User: The target is the ribonuclease P protein component from Chloroflexota.

Target sequence: MQQHLRLRRHVDFLRVKEAGRGWHHAAFVMSAVLNGLAHNRYGFIVSKRLGKAVVRNRLRRRLREAVRSIHPQIQPGYDVVVVARVPSLSLSYWELRQALVEVMQRAGLLETSP

Starting antibody Fv, numbered sequentially along each chain: VH: QVQLQQSGPELVRPGASVKMSCKASGYVYPNALMHWVKQRPGQALEWIGMILTKNNRITLNQKFRGKATLNVDKSSNTAYMQLSSLTSEDSAVYYCARQDIDGEYWGQGTTLTVSS VL: DIQMTQSPASLSASVGETVTITCRASENVYEQFTWYQQKQGKSPQLLVYNADELAEGVPSRFSGSGSGTQFSLKINSLQPEDFGGYFCQHFSNGIHTFGGGTKLEVK

Structure prediction before any mutation:
């Protein structure tokens, strides 16, 4: 994922949590808020309770790749944070990607016109 | 380096409409926020709104809803703002600003005079 | 609506002095906050973004600080070219609001 598409600063994660709106799924919680930029930024939170570092890093990488593949279809100008939940560990890559698409559709984040 | 060229000064009567342009030249990144800002003489800057060039999403200052209409023409890299139902309160310098991944750029301003 | 209060409105200082301009937001704007310089008859120019990051080409004598509701722009060792107008701005929730401005004049 390109560097400018990464949400990095603690204050920005806090802002998404406090000022953003959340959408729930069995596998994760997605939060989003307008960021005042021409492009999106994405953050991924995988807590220690989901497993050892190797497990968490693999899940984080899969979530990043899924969002990267959807990115061209996502409306620009949003900061988006995905917080993984335990059930995400048992999903395939394609199941994770589809779950993200469904949540983004519910949130109205996908571009509506081809 | 992007440069923004705004249209020339306008002198119009109350009740009329005016359309201003802001043309980007140089290396123009295709995705940008185009902002419009009002400044009356000796006064603070006032944000009118912005348009996202990728999908034409518009955000307006509530004060300017019904007053300002924003558009972009991607083929000419030109942003437009139309102001309607002009009054003397609309007399000001109007700036455009472009915000993209490479930076933030400002036009030279367009002076609007509304005179009876 | 998040109000932005900038102070002072006018400030007189001499070359070589250090000055501070402040802005207060009525609600938390986090670090979605920008400083601009505007010389008379010219368009604004970006000085500081993300509250404390200097824009390209801005001299290191400028510094921004703050988060949340309190923000400051400090200019160390004023130079002749630093006199002019200064404006703060926040863009929390996608709505941009400028402060009232500060006119920095030579004493």
């Amino acid at each position: 994922m390109q560097q400018h598409l990464r949400l990095r600063r603690h204050v920005d994660f806090l802002r998404v949590k406090e000022a953003g709106r959340g959408w729930h799924h069995a596998a994760f919680v997605m939060s989003a808020v307008l960021n005042g930029l021409a492009h999106n930024r994405y953050g991924f939170i995988v807590s220690k309770r989901l497993g050892k570092a190797v497990v968490r890093n693999r899940l984080r990488r899969r979530l990043r790749e899924a969002v990267r593949s959807i990115h061209p279809q996502i409306q620009p100008g949003y900061d988006v944070v995905v917080v993984a939940r335990v059930p995400s560990l048992s999903l395939s890559y394609w199941e994770l990607r589809q779950a993200l698409v469904e949540v983004m559709q519910r949130a109205g984040l996908l571009e509506t016109s081809p | 380096q992007v440069q923004l060229q705004q249209s020339g000064p306008e002198l119009v009567r109350p009740g009329a409409s005016v359309k201003m342009s802001c043309k980007a030249s140089g290396y123009v990144y295709p995705n940008a926020l185009m902002h419009w800002v009002k400044q009356r003489p000796g006064q603070a800057l006032e944000w009118i709104g912005m348009i996202l060039t990728k999908n034409n999403r518009i955000t307006l200052n509530q004060k300017f809803r019904g007053k300002a209409t924003l558009n972009v023409d991607k083929s000419s890299n030109t942003a437009y703002m139309q102001l309607s139902s002009l009054t003397s309160e609309d007399s000001a310098v109007y700036y455009c600003a472009r915000q993209d991944i490479d930076g933030e750029y400002w036009g030279q301003g367009t002076t609007l005079t509304v005179s009876s | 609506d998040i109000q932005m209060t900038q102070s002072p409105a006018s400030l007189s200082a001499s070359v070589g002095e250090t000055v501070t301009i402040t802005c207060r937001a009525s609600e938390n704007v986090y670090e979605q906050f920008t400083w601009y310089q505007q010389k008379q008859g010219k368009s604004p120019q970006l000085l500081v973004y993300n509250a404390d990051e200097l824009a390209e080409g801005v001299p290191s004598r400028f510094s921004g600080s703050g988060s949340g509701t309190q923000f400051s722009l400090k200019i160390n060792s004023l130079q002749p070219e630093d006199f002019g107008g200064y404006f703060c701005q926040h863009f929390s929730n996608g709505i941009h609001t400028f402060g009232g401005g500060t006119k920095l004049e030579v004493k």

Model: Every structure and binding outcome here is computed rather than measured.

User: What verdict would you give the first trial, light Phe91→His, for binding the target?

Model: Unfavourable; predicted binding goes down from the starting design, our reference. In CDR-L3, Phe91 rests against target Gly36, whereas histidine only grazes target Asn35 and Gly36. Heavy Gln99 also loses its hydrogen bond to that glycine's backbone. A smaller, more polar ring probably covers this loop less well.

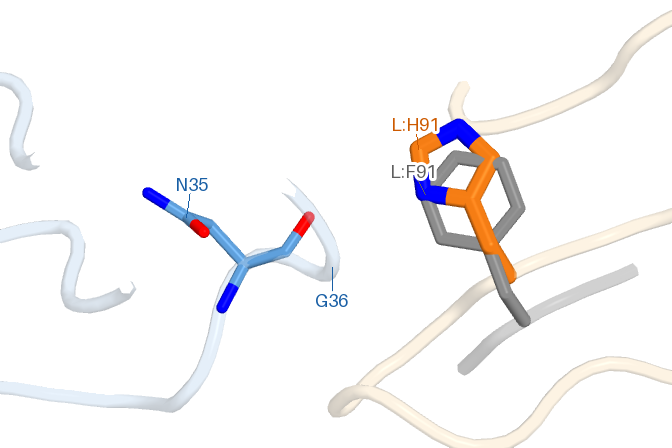
Light Phe91→His beside target Asn35 and Gly36, with the old side chain gray, the new one orange and target residues blue. Only one of the repeated predictions is pictured each time, with dashes for its possible hydrogen bonds; some don't hold up in repeat predictions, and the text doesn't count them.

User: Report the expected binding outcome of light Tyr30→Glu relative to the reference.

Model: Likely much impaired. Tyr30, in CDR-L1, lies along a target helix, touching Val11, Arg15 and Glu18 and hydrogen-bonding to the last. The variant cannot be placed reliably, but losing the ring and bringing an acid near target Glu18 are plausible causes.

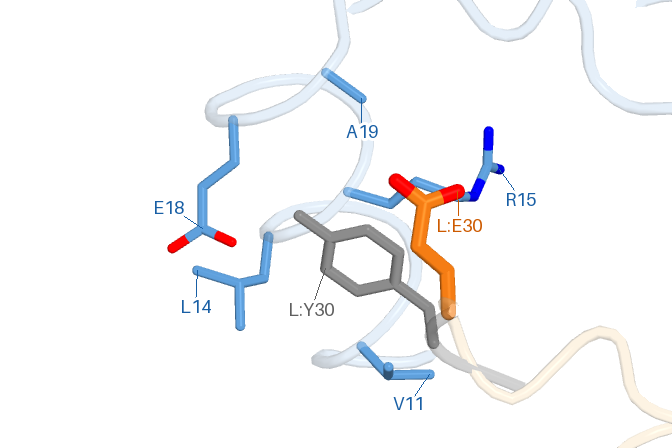
Light Tyr30→Glu overlaid on the reference pose, with target Val11, Arg15 and Glu18.

User: Is heavy Leu33→Tyr an improvement or a regression?

Model: A large predicted regression. Leu33, in CDR-H1, makes nonpolar contact with target loop residues Leu37 and Ala38. Tyrosine yields no trustworthy complex, perhaps because its long, rigid side chain does not fit there.

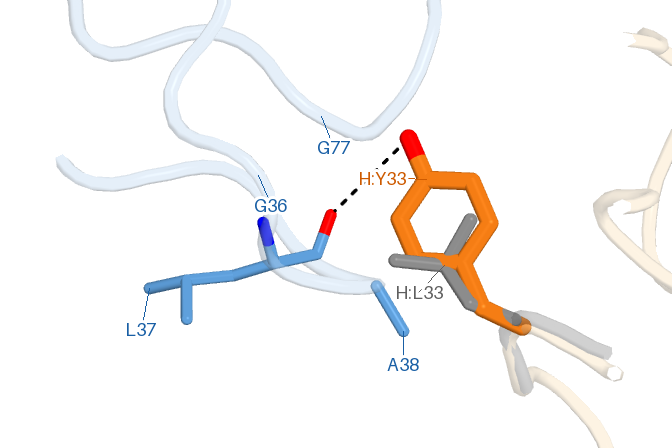
Heavy Leu33→Tyr near target Leu37 and Ala38.

User: What is the verdict on heavy Asn31→Asp?

Model: Strongly unfavourable; modelled binding drops sharply, and the binding mode becomes uncertain. Asn31, also in CDR-H1, only brushes target Ala38. Aspartate keeps the shape and adds a negative charge, but so slight a contact does not explain the loss.

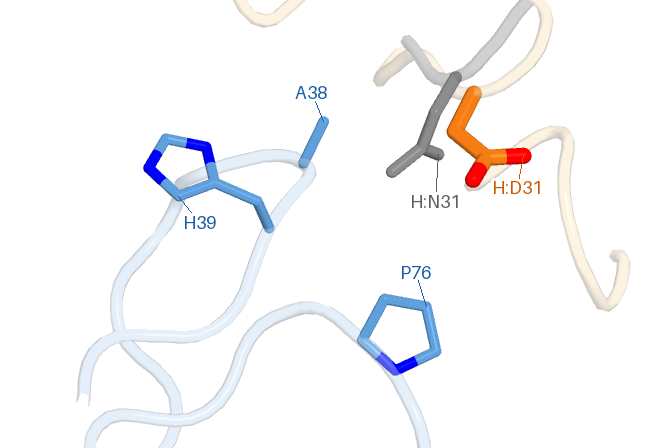
Heavy Asn31→Asp near target Ala38, His39 and Pro76.

User: What do you expect from heavy Leu33→Arg?

Model: Likely far weaker binding than the reference. Arginine puts a long, charged side chain where leucine meets target Leu37 and Ala38, and no dependable pose emerges. Together with tyrosine, this suggests a need for something compact and nonpolar.

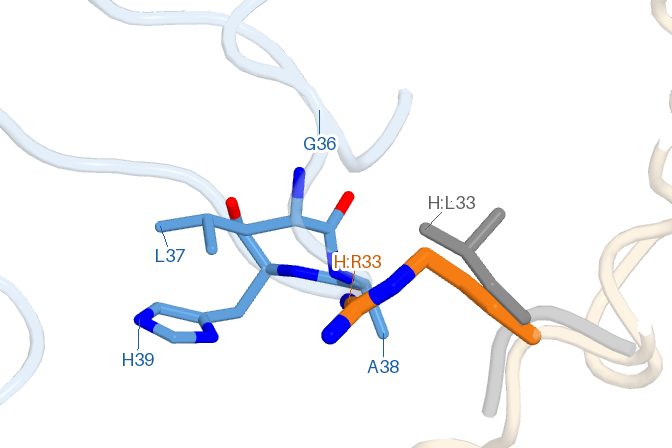
Heavy Leu33→Arg overlaid on the reference pose, with target Leu37 and Ala38.

User: Does heavy Lys54→Arg improve on the reference or fall behind?

Model: Neither; it is predicted to perform on par. This CDR-H2 position touches target Pro76 with either side chain. Arginine keeps the positive charge and adds a salt bridge to target Glu111, without a clear benefit, so lysine stays.

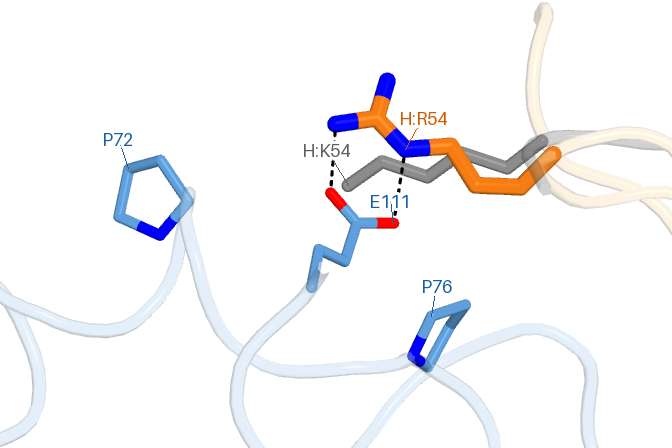
Heavy Lys54→Arg with target Pro72, Pro76 and Glu111.

User: How would you judge light Gln32→Arg?

Model: Very unfavourable; computed binding falls steeply. Gln32, in CDR-L1, sits against target Arg15 and hydrogen-bonds to the backbone of target Asn35. The variant's placement is unreliable, though a bigger, positive side chain could well crowd and repel Arg15.

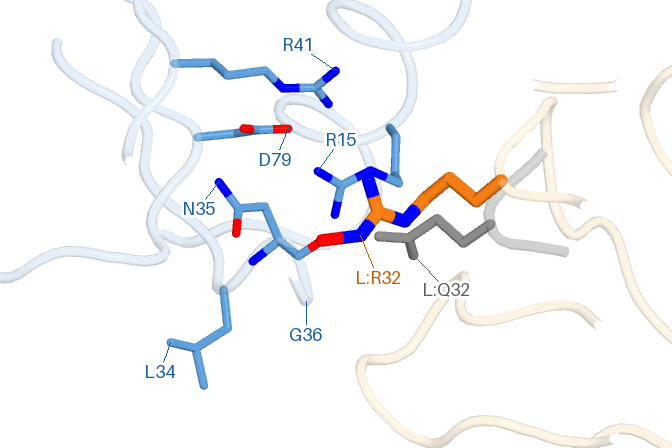
Light Gln32→Arg near target Arg15, Leu34 and Asn35.

User: Give the expected outcome of heavy Ile101→Thr.

Model: Likely comparable to the reference. Ile101, in CDR-H3, touches target His4; threonine keeps that contact and also meets target His39. Both side chains are beta-branched, and the site seems to accept the smaller, more polar one. Isoleucine is retained.

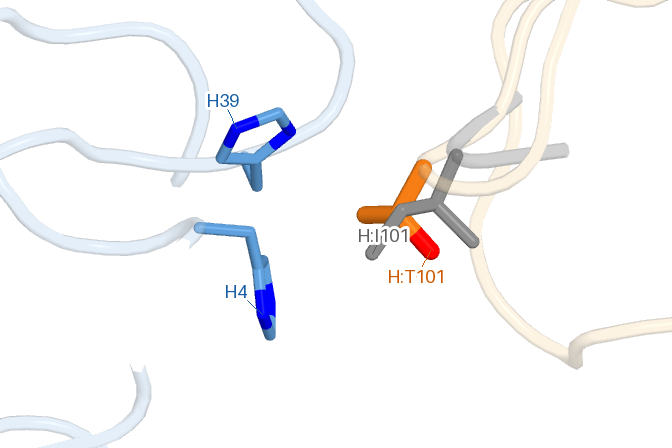
Heavy Ile101→Thr with target His4 and His39.

User: Is heavy Leu52→Phe a step forward or back?

Model: A predicted step forward. Leu52, in CDR-H2, bridges two target loops at Ala38 and Pro76. Phenylalanine keeps these contacts and extends to target Gly77, its flat ring probably suiting a surface of small side chains and proline. Heavy Lys54 gains a hydrogen bond to the backbone of target Pro72, heavy Arg57 gains one to target Gln75, and light Phe91 reaches target Asn35. This variant becomes the reference.

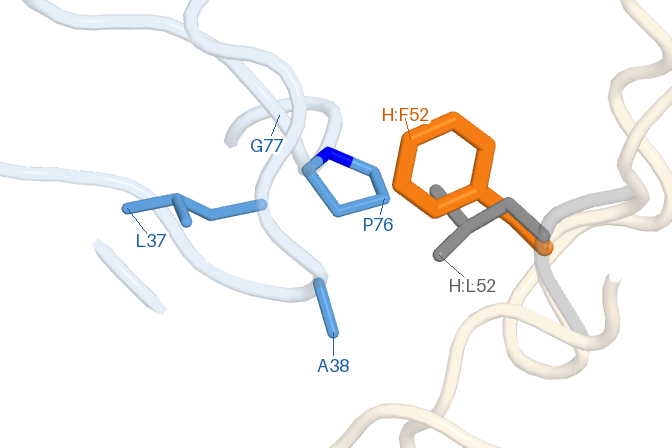
Heavy Leu52→Phe with target Ala38, Pro76 and Gly77.

User: What verdict does light Glu31→Arg get?

Model: Unfavourable; predicted binding declines. Glu31, in CDR-L1, forms a salt bridge with target Arg9 and touches target Val11. Arginine keeps the valine contact but sets like charges side by side, and the backbone of light Asn50 loses its hydrogen bond to Arg9. A new hydrogen bond from heavy Asn55 to target Gln75 apparently cannot compensate.

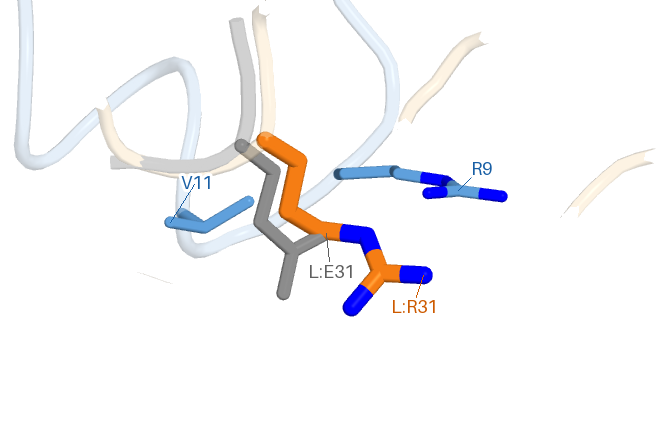
Light Glu31→Arg with target Arg9 and Val11.

User: With heavy Phe52 in place, what is expected of heavy Leu33→Tyr?

Model: Binding is likely much impaired again. Leucine's fit against target Leu37 and Ala38 gives way to an uncertain pose, so the change at heavy 52 does not appear to make room for tyrosine.

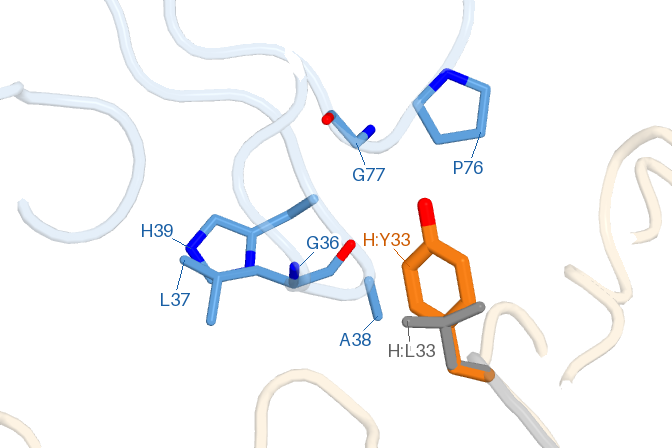
Heavy Leu33→Tyr overlaid on the reference pose, with target Leu37, Ala38 and Pro76.

User: Is light Asn93→Tyr an improvement or a regression?

Model: A predicted regression. Asn93, in CDR-L3, just skims target Val33 and Leu34, while tyrosine presses against target Ala19 and Val33. The contacts do not explain the decline, and the added packing is no guide to the outcome here.

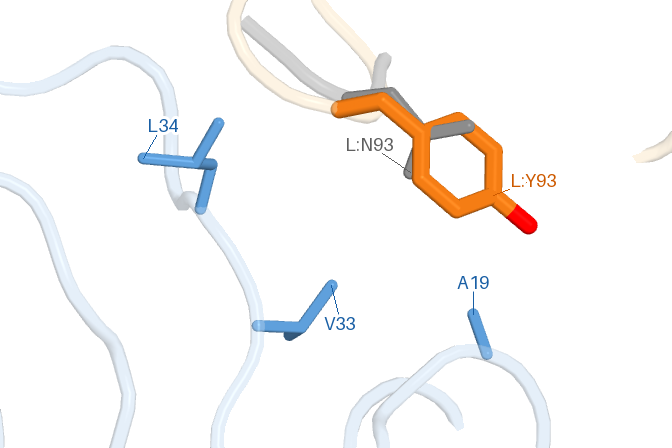
Light Asn93→Tyr with target Ala19, Val33 and Leu34.

User: And your verdict on light Glu31→Tyr?

Model: Strongly unfavourable; modelled binding goes far down. Tyrosine still touches target Val11 but cannot form the salt bridge to target Arg9. As with arginine, heavy Asn55 gains its bond to target Gln75 and light Asn50 loses its bond to Arg9. Both mutations remove the acid, probably their shared cost. Here light Tyr30 also loses its packing against target Glu18, which may explain the larger fall.

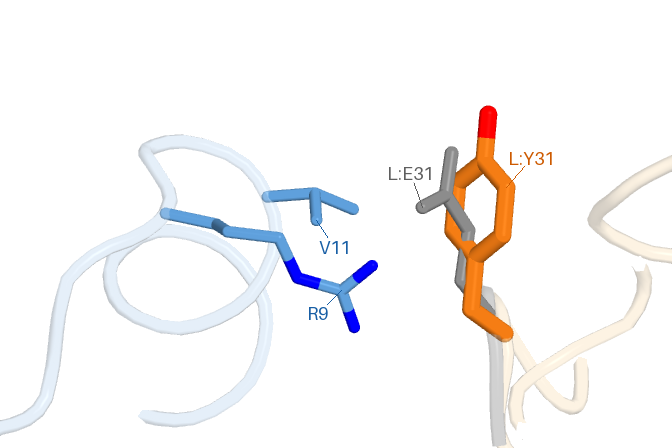
Light Glu31→Tyr with target Arg9 and Val11.

User: Report the expected outcome of light His96→Phe.

Model: Likely much improved over the reference. His96, in CDR-L3, hardly reaches target Gly36, whereas phenylalanine settles against it. Glycine leaves its backbone exposed, and a nonpolar ring plausibly covers it better, echoing the result at light 91. Heavy Asn55 also gains contact with target Pro76 and the hydrogen bond to target Gln75, though that bond appeared in weaker variants too. The reference now carries heavy Leu52→Phe + light His96→Phe.

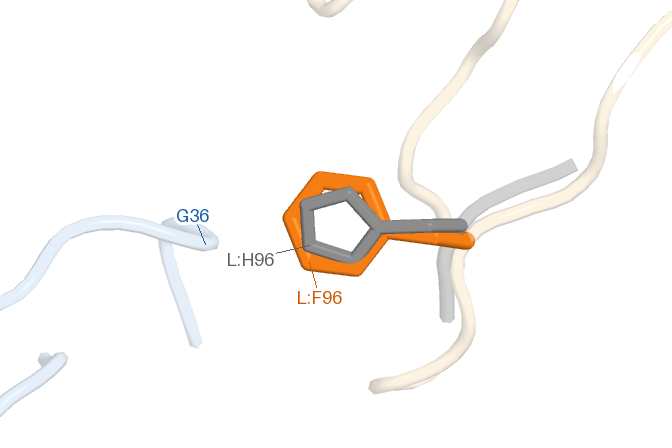
Light His96→Phe with target Gly36.

User: On that background, is heavy Leu33→Arg a gain or a loss?

Model: A large predicted loss, as before, and without a credible bound arrangement. Giving up leucine's contact with target Leu37 and Ala38 for a bulky charge seems just as costly here.

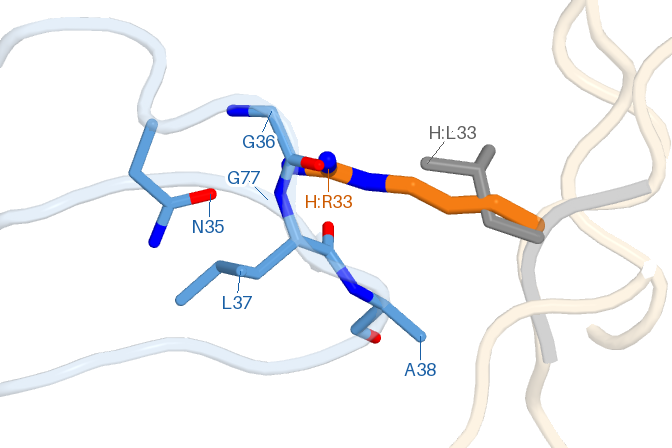
Heavy Leu33→Arg overlaid on the reference pose, with target Gly36, Leu37 and Ala38.

User: How would you judge heavy Lys54→Tyr?

Model: Very unfavourable; computed binding drops sharply. In the current reference, Lys54 hydrogen-bonds to the backbone of target Pro72 and Ile74, touches target Pro76 and forms a salt bridge with target Glu111. The tyrosine variant has no reliable pose. Since arginine was tolerated earlier, a flexible, positive side chain seems to be what matters.

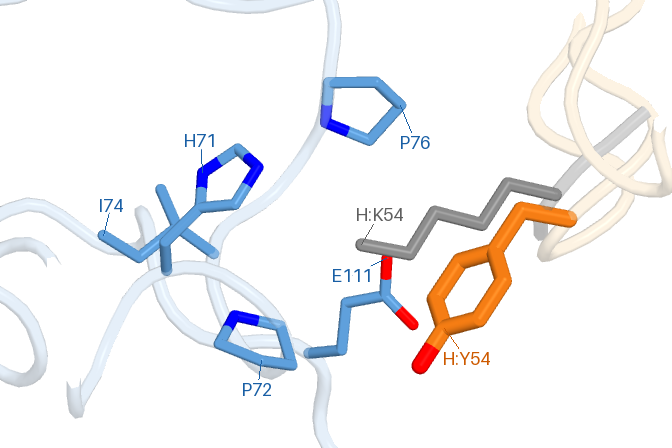
Heavy Lys54→Tyr overlaid on the reference pose, with target Pro72, Ile74, Pro76 and Glu111.

User: What do you expect from light Gln32→Met?

Model: Binding is likely comparable to the reference. Methionine keeps the contact with target Arg15 and leans on target Asn35 in place of hydrogen-bonding to its backbone. Heavy Gln99 loses its bond to target Gly36, at no evident net cost. Given the arginine result, a neutral side chain of similar size may matter more than glutamine's hydrogen bond. Glutamine stays.

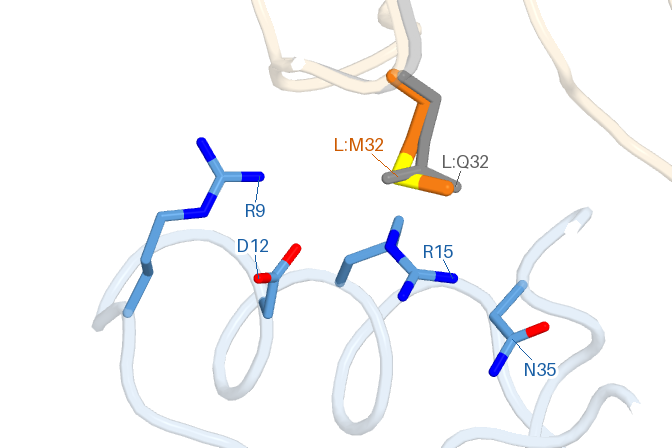
Light Gln32→Met with target Arg15 and Asn35.

User: Is light Tyr30→Lys an improvement or a regression?

Model: A large predicted regression. Tyr30 now spans target Val11, Leu14, Arg15 and Glu18, hydrogen-bonding to the glutamate. Lysine touches only target Ala19 and forms no salt bridge with Glu18. Light Glu31 and Gln32 lose their packing against target Val11 and Arg15, respectively, and heavy Gln99 loses its bond to target Gly36. With both charges faring badly, the tyrosine ring probably anchors CDR-L1 on this helix.

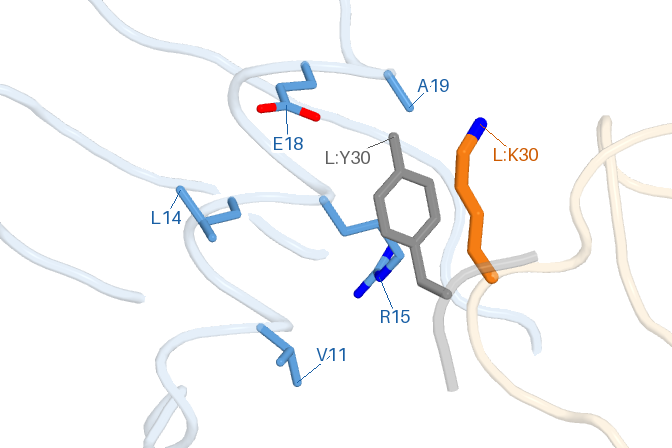
Light Tyr30→Lys with target Val11, Leu14, Arg15, Glu18 and Ala19.

User: Which design is best overall?

Model: The one with heavy Leu52→Phe + light His96→Phe. It is predicted to bind far better than the start, and its interface is modelled with confidence.

Its sequence: VH: QVQLQQSGPELVRPGASVKMSCKASGYVYPNALMHWVKQRPGQALEWIGMIFTKNNRITLNQKFRGKATLNVDKSSNTAYMQLSSLTSEDSAVYYCARQDIDGEYWGQGTTLTVSS VL: DIQMTQSPASLSASVGETVTITCRASENVYEQFTWYQQKQGKSPQLLVYNADELAEGVPSRFSGSGSGTQFSLKINSLQPEDFGGYFCQHFSNGIFTFGGGTKLEVK

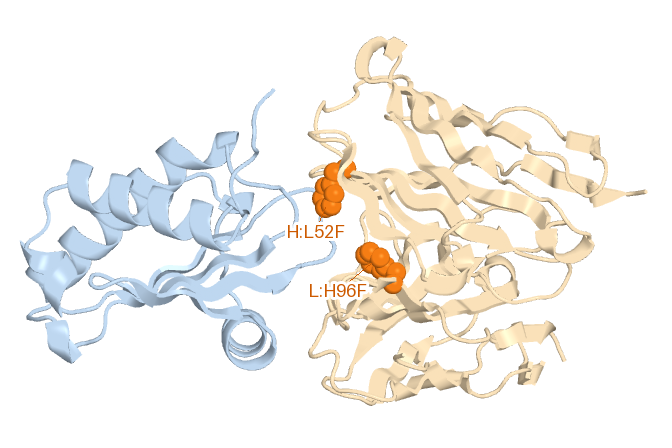
The final complex, with the target pale blue, the binder pale orange and the side chains changed from the start as orange spheres.

User: What does this target want from a binder?

Model: The predictions favour nonpolar cover over its loops: phenylalanines at light 91 and 96 against target Gly36, a compact leucine at heavy 33 against target Leu37 and Ala38, and phenylalanine at heavy 52 over target Pro76 and Gly77. Heavy Gln99, Asn55 and Arg57 add hydrogen bonds to these loops, though they were never varied.

On the helix around target Arg15, the predictions favour tyrosine at light 30 and neutral glutamine or methionine at light 32. They also favour matched charges, with glutamate at light 31 facing target Arg9 and lysine or arginine at heavy 54 facing target Glu111. Heavy 101 accepts isoleucine or threonine.

They argue against a charge at light 30, arginine at light 31 or 32, histidine at light 91 or 96, aspartate at heavy 31, and tyrosine or arginine at heavy 33. Rings are not favoured everywhere: tyrosine also lowers predicted binding at light 31, light 93 and heavy 54.